Target, a DUF4252 domain-containing protein: MLKRYLLIALFLVTGSGFAQQLSYNEFIELLNMADTVVKVDDFLISRGFEYFTGDYKDSVKSYSYNTPLTDDYSVGVNYTGETVALSVFEISNSLERWKYFKGIAKDSGYKVESSKIEKDGALVITYKNIDYIMTLVRKKESKLIKSTINTYYFKLEKVKK

Starting minibinder, 85 residues: HEDETEEERERREARLDHLIEKLAEYPPERAVRFAHFLAVQIKDESGGDDEAAEEMAQESLDFIEGRAAGRGETPEESRARRRAR

Predicted structure:
């Protein structure tokens, strides 16, 4: 009895961290949800995300979701006045996520389209393969009460045919 | 701002009010993290084509960073200041 609870508790702690991280294939699945924000909401809520905010401007409807147990990342979907997702994204402070998506770019037939450093020092790399465009951004952030950390941004969108 | 209609400005200010209220629901340290995330996301999506959206993201970040530093406005004070402009 107690051993089962300890195993379940350990699994929930580690599993929550893993279960709330979307794989590359899950981002593809999310991007290909053509129908409605409802499908996206159900997908993300079932994985432990909570809706945070959206609707930042008139031309693109963006919907962001946060993890309730960690502040390490947000995920979201962008639409252009349509029910079809334009792009999906993840934002975190996790170097492991940065390395993960760079590895996907190497392993999934992506070529570098551009790589530049913005005026604010952000590194922006755009990858493209036959089906998708992947954008990775690394931005160094300063915190008043913490050591300098990086914000890592991942975006995936379909190549227009 | 100069090419913005009255309706567009009202929507932009309402979005900023809402964003500030949502950020204020978090402890300041967490709120700063999410405000930085939003600023990065909005900058990428606008590509420099939507100055109003980028300014909104920056205003929300300034609000939360000020609160984290112990010098910030309340959401109500921020709203009043912006409406007085």
């Amino acid at each position: 009895m107690l051993k089962r609870y300890l195993l379940i508790a350990l699994f929930l702690v580690t599993g929550s961290g893993f279960a709330q991280q979307l794989s590359y294939n899950e981002f593809i699945e999310l991007l290909n949800m053509a129908d409605t924000v409802v499908k996206v909401d159900d997908f993300l809520i079932s994985r432990g995300f909570e809706y945070f905010t959206g609707d930042y401007k008139d031309s693109v409807k963006s919907y962001s979701y946060n993890t309730p147990l960690t502040d390490d990342y947000s995920v979201g979907v962008n639409y252009t006045g349509e029910t079809v997702a334009l792009s999906v994204f993840e934002i975190s402070n996790s170097l492991e996520r940065w390395k993960y998506f760079k590895g996907i770019a190497k392993d999934s037939g992506y070529k570098v389209e551009s790589s530049k450093i913005e005026k604010d020092g952000a590194l922006v790399i755009t990858y493209k393969n036959i089906d998708y465009i992947m954008t990775l951004v690394r931005k160094k952030e300063s915190k008043l009460i913490k050591s300098t950390i990086n914000t890592y941004y991942f975006k995936l969108e379909k190549v227009k045919k | 701002h100069e090419d913005e209609t009255e309706e567009e400005r009202e929507r932009r200010e309402a979005r900023l009010d809402h964003l500030i209220e949502k950020l204020a629901e978090y402890p300041p340290e967490r709120a700063v993290r999410f405000a930085h995330f939003l600023a990065v996301q909005i900058k990428d999506e606008s590509g420099g084509d939507d100055e109003a959206a980028e300014e909104m993201a920056q205003e929300s970040l300034d609000f939360i960073e000020g609160r984290a530093a112990g010098r910030g406005e309340t959401p109500e004070e921020s709203r009043a200041r912006r409406r007085a402009r």

The site is a face of β-strands bordered by loops. Helix 2 of the binder lies across target Phe89, Ile91 and Tyr153, while helix 1 runs past target Phe52 and the loop from Asp55 to Asp58. All structures and effects described here are computed from models of the interface rather than measured. Each variant is built on, and compared with, the best design so far, called the parent sequence.

## Variant 1: E8V/F37Y

Binder Glu8 sits near the like-charged target Asp58, and binder Phe37 nestles among target Asp72, Ile91, Ser92, Asn93 and Thr151. With both replaced, predicted binding is much weaker. The binder cannot be placed reliably, so its new contacts are unknown. One possibility is that the pocket cannot accommodate tyrosine's added hydroxyl.

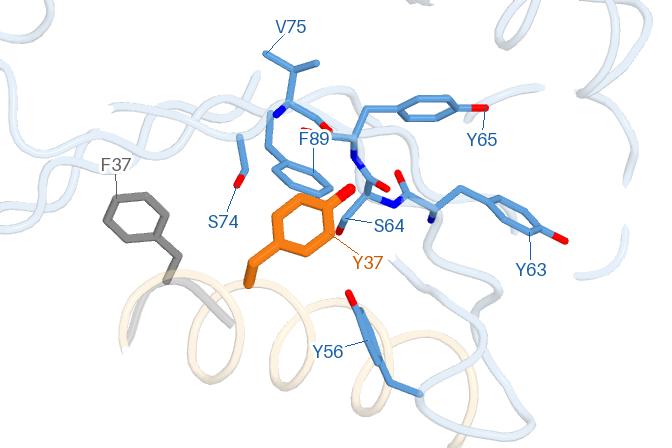
F37Y overlaid on the parent's pose, with the old side chain gray, the new one orange, and target residues including Tyr56, Ser64 and Phe89 blue. Only one of the repeated predictions is pictured each time, with dashes for its possible hydrogen bonds; some don't hold up in repeat predictions, and the text doesn't count them.

## Variant 2: Q41V/E45Q

On helix 2, Gln41 touches target Tyr56, Phe89, Ile91 and Tyr153 and hydrogen-bonds to Ser62, while binder Glu45 hydrogen-bonds to target Asn78. The pair is predicted to be beneficial and enters the parent sequence.

Val41 rests on target Phe89 and Ile91. Gln45 stays against target Asn78, and its backbone hydrogen-bonds to Lys57. A nonpolar residue probably suits the hydrophobic surroundings of position 41 better than an amide, though either substitution could supply the gain.

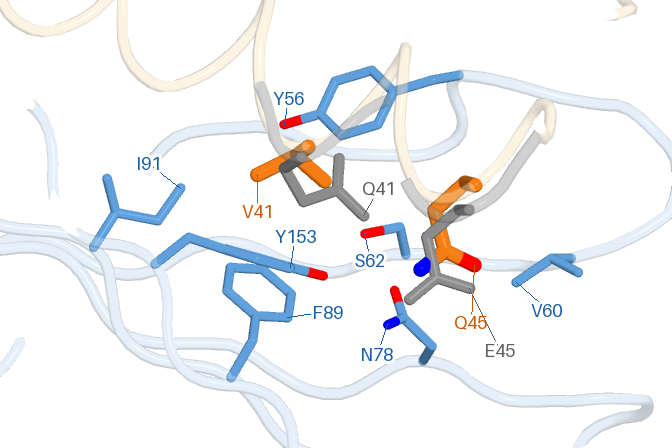
Q41V/E45Q with target Tyr56, Ser62, Asn78, Phe89 and Ile91.

## Variant 3: R30I/V40I

Binder Arg30 hydrogen-bonds to the backbone of target Thr67 and Thr70 and touches Asp71; binder Val40 meets target Tyr153. Computed binding goes down sharply, leaving no trustworthy model of the complex. An isoleucine side chain cannot donate hydrogen bonds, so an anchor on the target loop may be lost. Extra bulk at position 40 could also contribute.

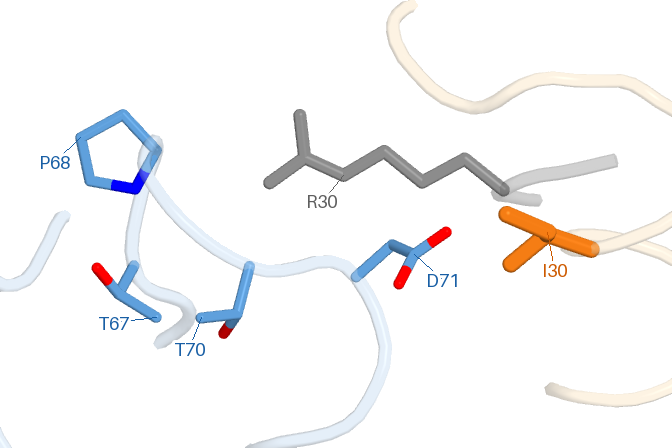
R30I overlaid on the parent's pose, beside target Thr67, Pro68, Thr70 and Asp71.

## Variant 4: R15N/L38Y

Arg15, on helix 1, stretches along a target loop and forms salt bridges with Asp55 and Asp58. Binder Leu38 touches target Phe52, Thr53 and Tyr56. Predicted binding is weaker for this variant.

Asn15 only grazes the loop, and Tyr38 contacts just target Thr53. Asparagine's short, neutral side chain cannot replace the salt bridges, which plausibly explains the decline, but the tyrosine's own effect is not separated here.

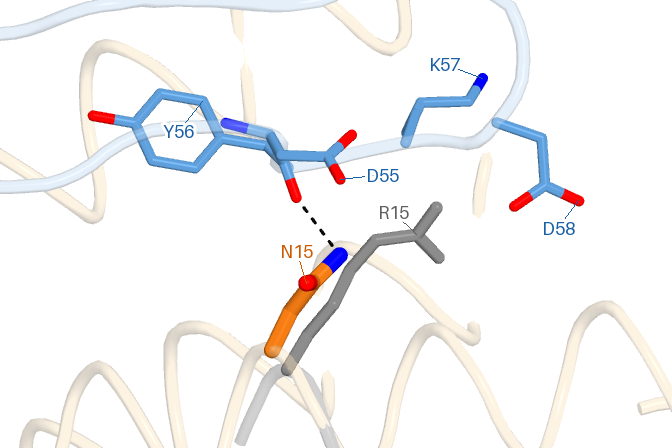
R15N with target Asp55, Tyr56, Lys57 and Asp58.

## Variant 5: V40M/M56Y

Binder Val40 leans on target Tyr153, and Met56 of helix 3 on target Tyr56. Together the substitutions are predicted to be deleterious. Met40 spreads over target Val137, Lys139, Thr151 and Tyr153, but the binder's new tyrosine finds no lasting partner, and binder Leu38 and Val41 lose some packing. Those losses may outweigh the added contact.

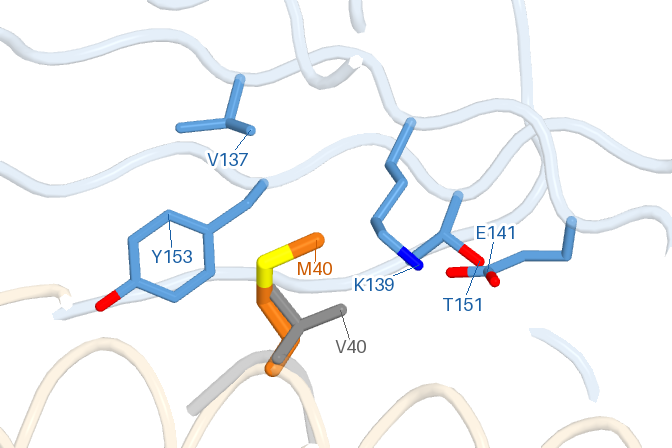
V40M with target Val137, Lys139, Thr151 and Tyr153.

## Variant 6: Y26L/D44I

Tyr26, in a binder loop, lies against target Phe52. Binder Asp44 hydrogen-bonds to target Tyr153 and forms a salt bridge with Lys155. Replacing them sends computed binding far down.

Leu26 still reaches target Phe52, whereas Ile44 merely brushes target Val137 and Lys155. The likelier cause is loss of the carboxylate, which complements both a hydroxyl and a positive charge.

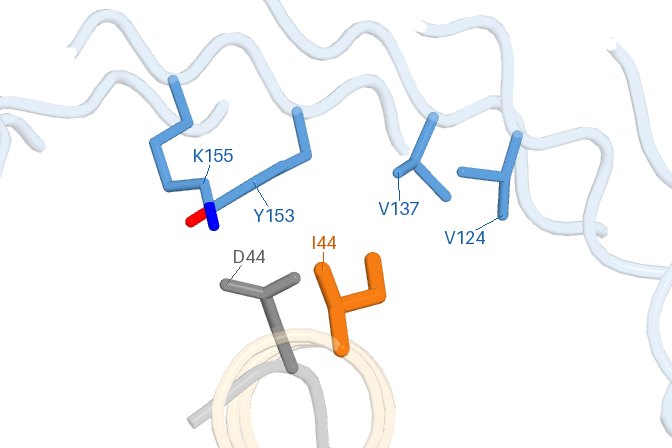
D44I with target Val124, Val137, Tyr153 and Lys155.

## Variant 7: H36Q/Q45L

Binder His36 hydrogen-bonds to target Glu141, while binder Gln45 touches target Asn78 and bonds through its backbone to Lys57. Predicted binding is stronger, and both substitutions are carried forward.

Gln36 and Leu45 remain against target Glu141 and Asn78, respectively, without those hydrogen bonds. Elsewhere, binder His18 gains a hydrogen bond to target Thr53. Leucine favors helices and is easier to bury than glutamine, which may help, but the contacts offer no clear explanation.

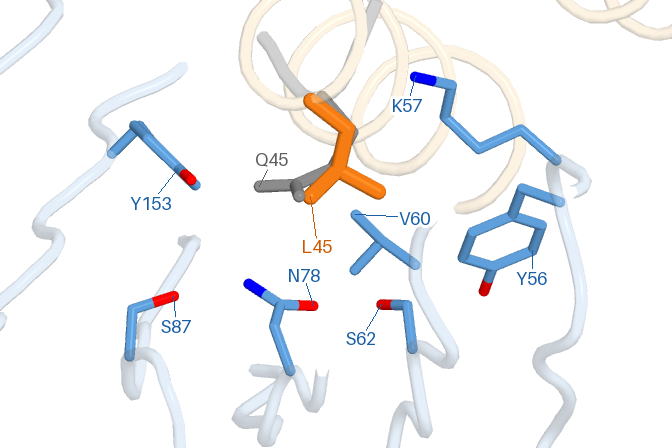
Q45L with target Tyr56, Lys57, Val60 and Asn78.

## Variant 8: F37Y/E65F

Binder Phe37 occupies its pocket by target Ile91 and Thr151; Glu65, on helix 3, has no regular contact with the target. The combination is predicted to be strongly deleterious, and no dependable binding pose emerges. Because F37Y also appeared in variant 1, suspicion falls on the hydroxyl.

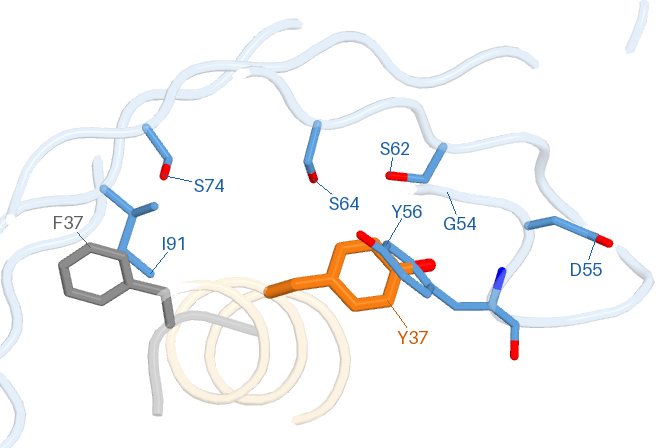
F37Y overlaid on the parent's pose, with target Tyr56, Ser64, Ser74 and Ile91.

## Variant 9: F37Y/A80E

The same pocket substitution is paired with one at Ala80, a helix 4 residue lacking a steady target partner. Predicted binding is far weaker, and the binder's position is uncertain. An intolerant pocket seems a simpler explanation than the added charge on helix 4.

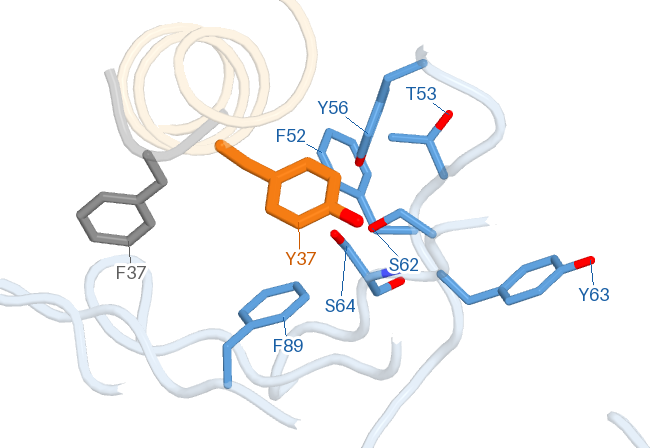
F37Y overlaid on the parent's pose, with target Phe52, Tyr56, Ser64 and Phe89.

## Variant 10: F37Y/A53M

Here binder Phe37 changes along with Ala53 of helix 3, which lightly contacts target Tyr56 and Lys57. Computed binding drops steeply, with no credible pose to inspect. Methionine might crowd the target loop, but the tyrosine shared with earlier variants could account for the result.

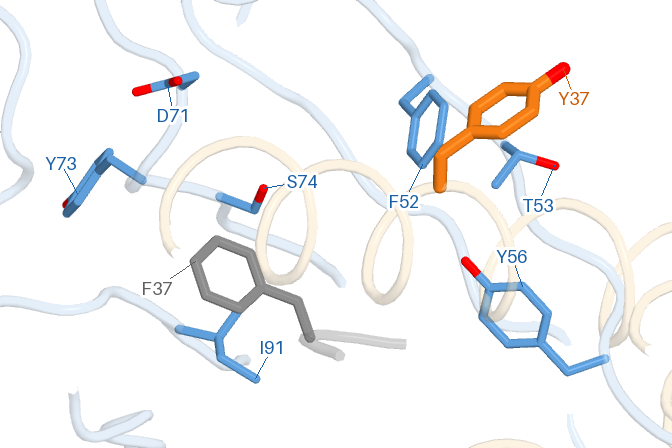
F37Y overlaid on the parent's pose, with target Phe52, Tyr56, Tyr73 and Ile91.

## Variant 11: R11A/L45E

Binder Arg11 forms a salt bridge with target Asp58, and binder Leu45 rests on target Asn78. This variant's predicted binding is weaker.

Glu45 gains a hydrogen bond to target Asn78 and a salt bridge to Lys155. However, Ala11 loses contact, and binder Arg15 and His18 lose their bonds to target Asp55 and Thr53, respectively. The new polar contacts apparently do not repay a loosened helix 1, the cost of partly burying a charge, or both.

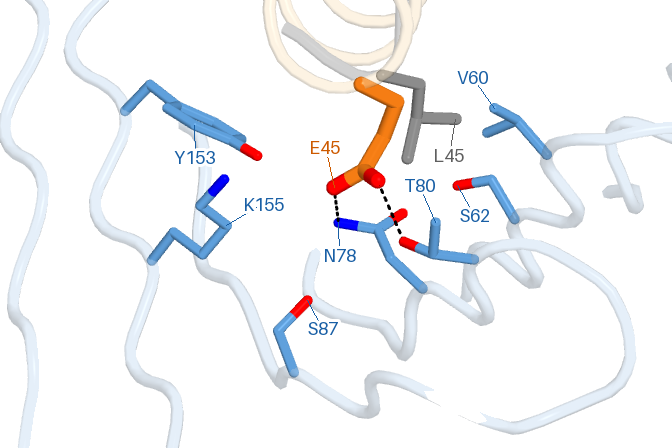
L45E with target Val60, Asn78, Tyr153 and Lys155.

## Variant 12: F37Y/A69R

Binder Phe37, beside target Ile91, is replaced together with Ala69 of helix 3, which makes no persistent target contact. Computed binding goes down heavily, and the complex cannot be modelled with confidence. Although F37Y has not been tested alone, the same result with different partners strongly suggests that it is responsible.

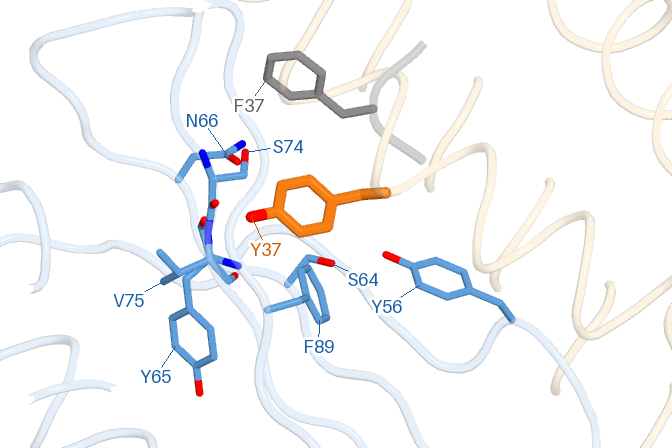
F37Y overlaid on the parent's pose, with target Tyr56, Asn66, Ser74 and Phe89.

## Variant 13: I42V/D62S

Binder Ile42 touches target Tyr56, while Asp62 on helix 3 has no stable partner across the interface. The pair is predicted to be roughly neutral, so the parent sequence stays. Val42 still meets target Tyr56, suggesting that isoleucine's extra carbon adds little.

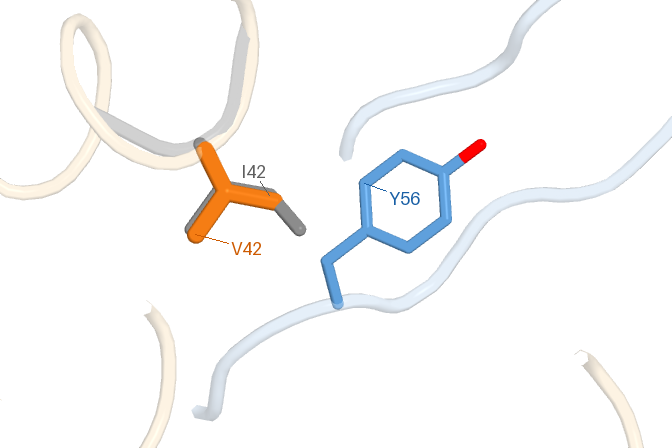
I42V with target Tyr56.

## Variant 14: Q36L/I42L

On helix 2, Gln36 contacts target Glu141, and Ile42 contacts target Tyr56. With leucine at both positions, predicted binding is much weaker.

Both contacts survive, and Leu36 also reaches target Leu144. Binder Leu38 loses its packing against target Phe52, as does binder Asp50 against target Lys57. These modest shifts do not explain so large a decline.

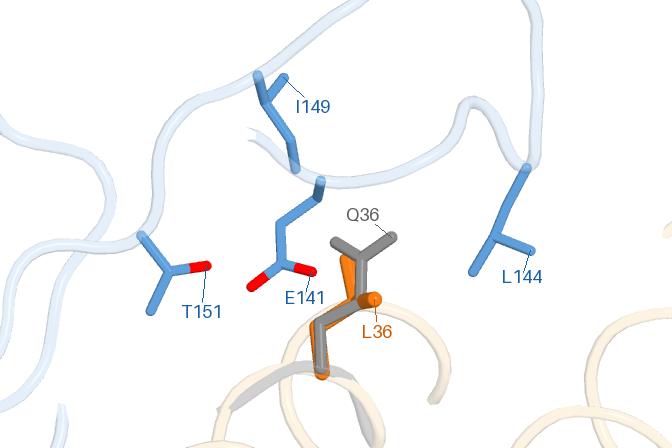
Q36L with target Glu141, Leu144, Ile149 and Thr151.

## Variant 15: D44W/D50F

Binder Asp44 engages target Tyr153 and Lys155, and Asp50, in the following binder loop, forms a salt bridge with target Lys57. The aromatic replacements are predicted to be highly deleterious, and no reliable pose results. Neither can form a salt bridge, so lost charge pairing, perhaps with crowding, is the probable reason.

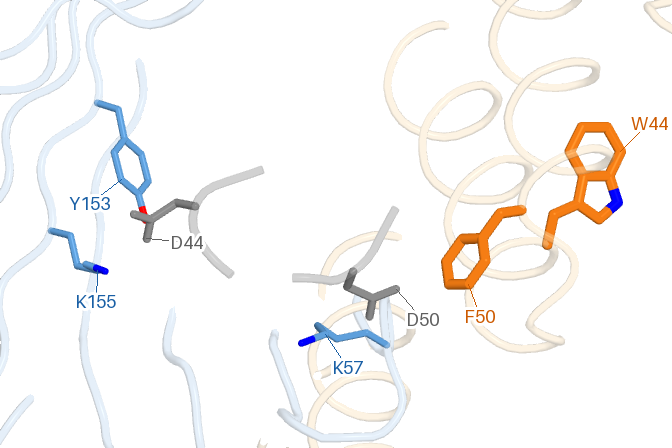
D44W/D50F overlaid on the parent's pose, with target Lys57, Tyr153 and Lys155.

## Variant 16: L38Y/V41M

Binder Leu38 touches target Phe52, Thr53 and Tyr56, and binder Val41 now sits on target Tyr56 and Phe89. Computed binding goes up, making this the new parent sequence.

Tyr38 lies against target Phe52, Tyr56, Ser64 and Ile91 and hydrogen-bonds to Asn66 and Ser74. Met41 keeps valine's contacts and extends to target Ile91 and Tyr153. Together they seem to fill the middle of the site while giving the hydroxyl polar partners. L38Y made no such bonds in variant 4, so its value probably depends on the surrounding sequence.

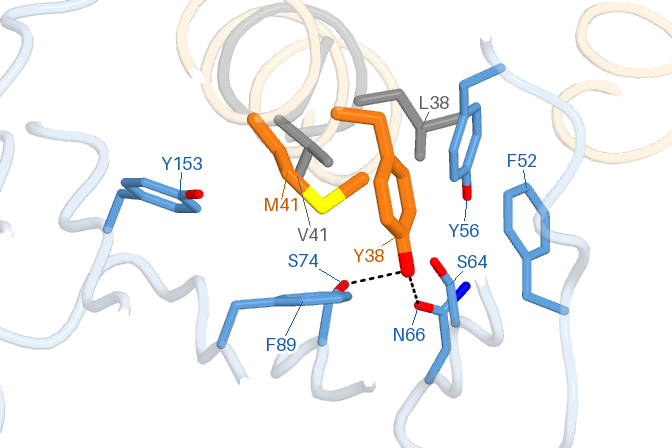
L38Y/V41M with target Phe52, Tyr56, Asn66, Ser74, Phe89 and Tyr153.

## Variant 17: R30M/E65V

Binder Arg30 now hydrogen-bonds to the backbone of target Thr67, Pro68 and Leu69 and pairs with Asp72. Binder Glu65 has no consistent target contact. Predicted binding becomes far weaker, with no convincing placement of the binder. Methionine is long but lacks arginine's charge and hydrogen-bond donors, so this result, like variant 3, points to Arg30 as an anchor.

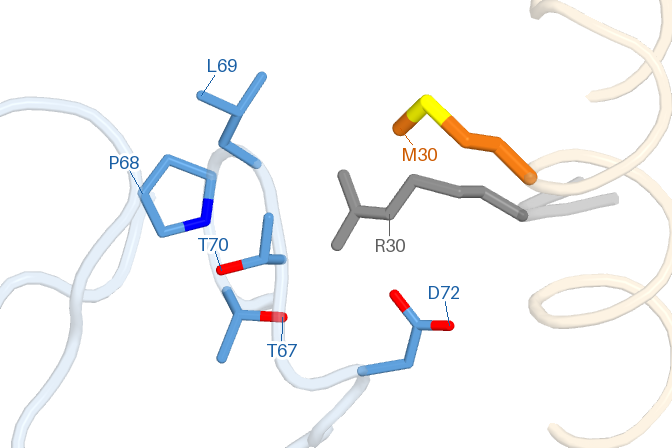
R30M overlaid on the parent's pose, with target Thr67, Pro68, Leu69 and Asp72.

## Variant 18: E8K/L19R

On helix 1, Glu8 lies near target Asp58, and Leu19 rests against target Phe52. The substitutions are predicted to be deleterious. Despite its complementary charge, Lys8 scarcely reaches target Asp58, while Arg19 contacts target Tyr56 in place of Phe52. Giving up hydrophobic packing may cost more than the charge reversal returns.

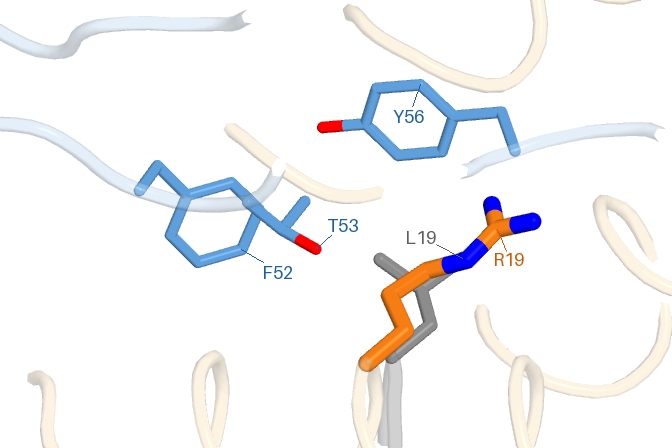
L19R with target Phe52, Thr53 and Tyr56.

## The resulting design

Variant 16 is the best overall, with predicted binding far stronger than that of the starting minibinder. It carries H36Q/L38Y/Q41M/E45L, all on helix 2.

Final sequence: HEDETEEERERREARLDHLIEKLAEYPPERAVRFAQFYAVMIKDLSGGDDEAAEEMAQESLDFIEGRAAGRGETPEESRARRRAR

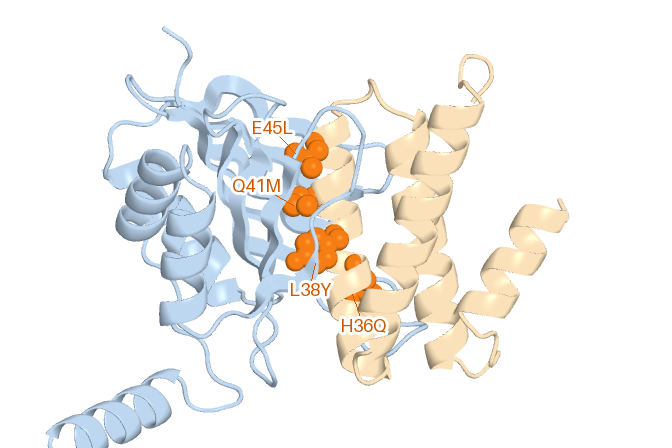
The whole final complex, with the target pale blue, the binder pale orange, and side chains that differ from the start as orange spheres.

## What this target wants

The predictions favor a helix with a hydrophobic center laid across the target's strands. On the binder, that means phenylalanine at 37, tyrosine at 38 where it can reach target Asn66 and Ser74, and methionine at 41 over target Phe89 and Ile91. Binder Gln36, Val40, Leu45 and isoleucine or valine at 42 complete this face.

Around that center, the models favor complementary charges: binder Arg11 and Arg15 at the loop bearing target Asp55 and Asp58, binder Arg30 at target Asp72 and the nearby backbone, and binder Asp44 and Asp50 facing target Lys155 and Lys57, respectively.

Because substitutions came in pairs, these individual preferences are inferences. The predictions argue most consistently against tyrosine at 37 and against trading the charged anchors, especially Arg30 and Asp44, for hydrophobic side chains.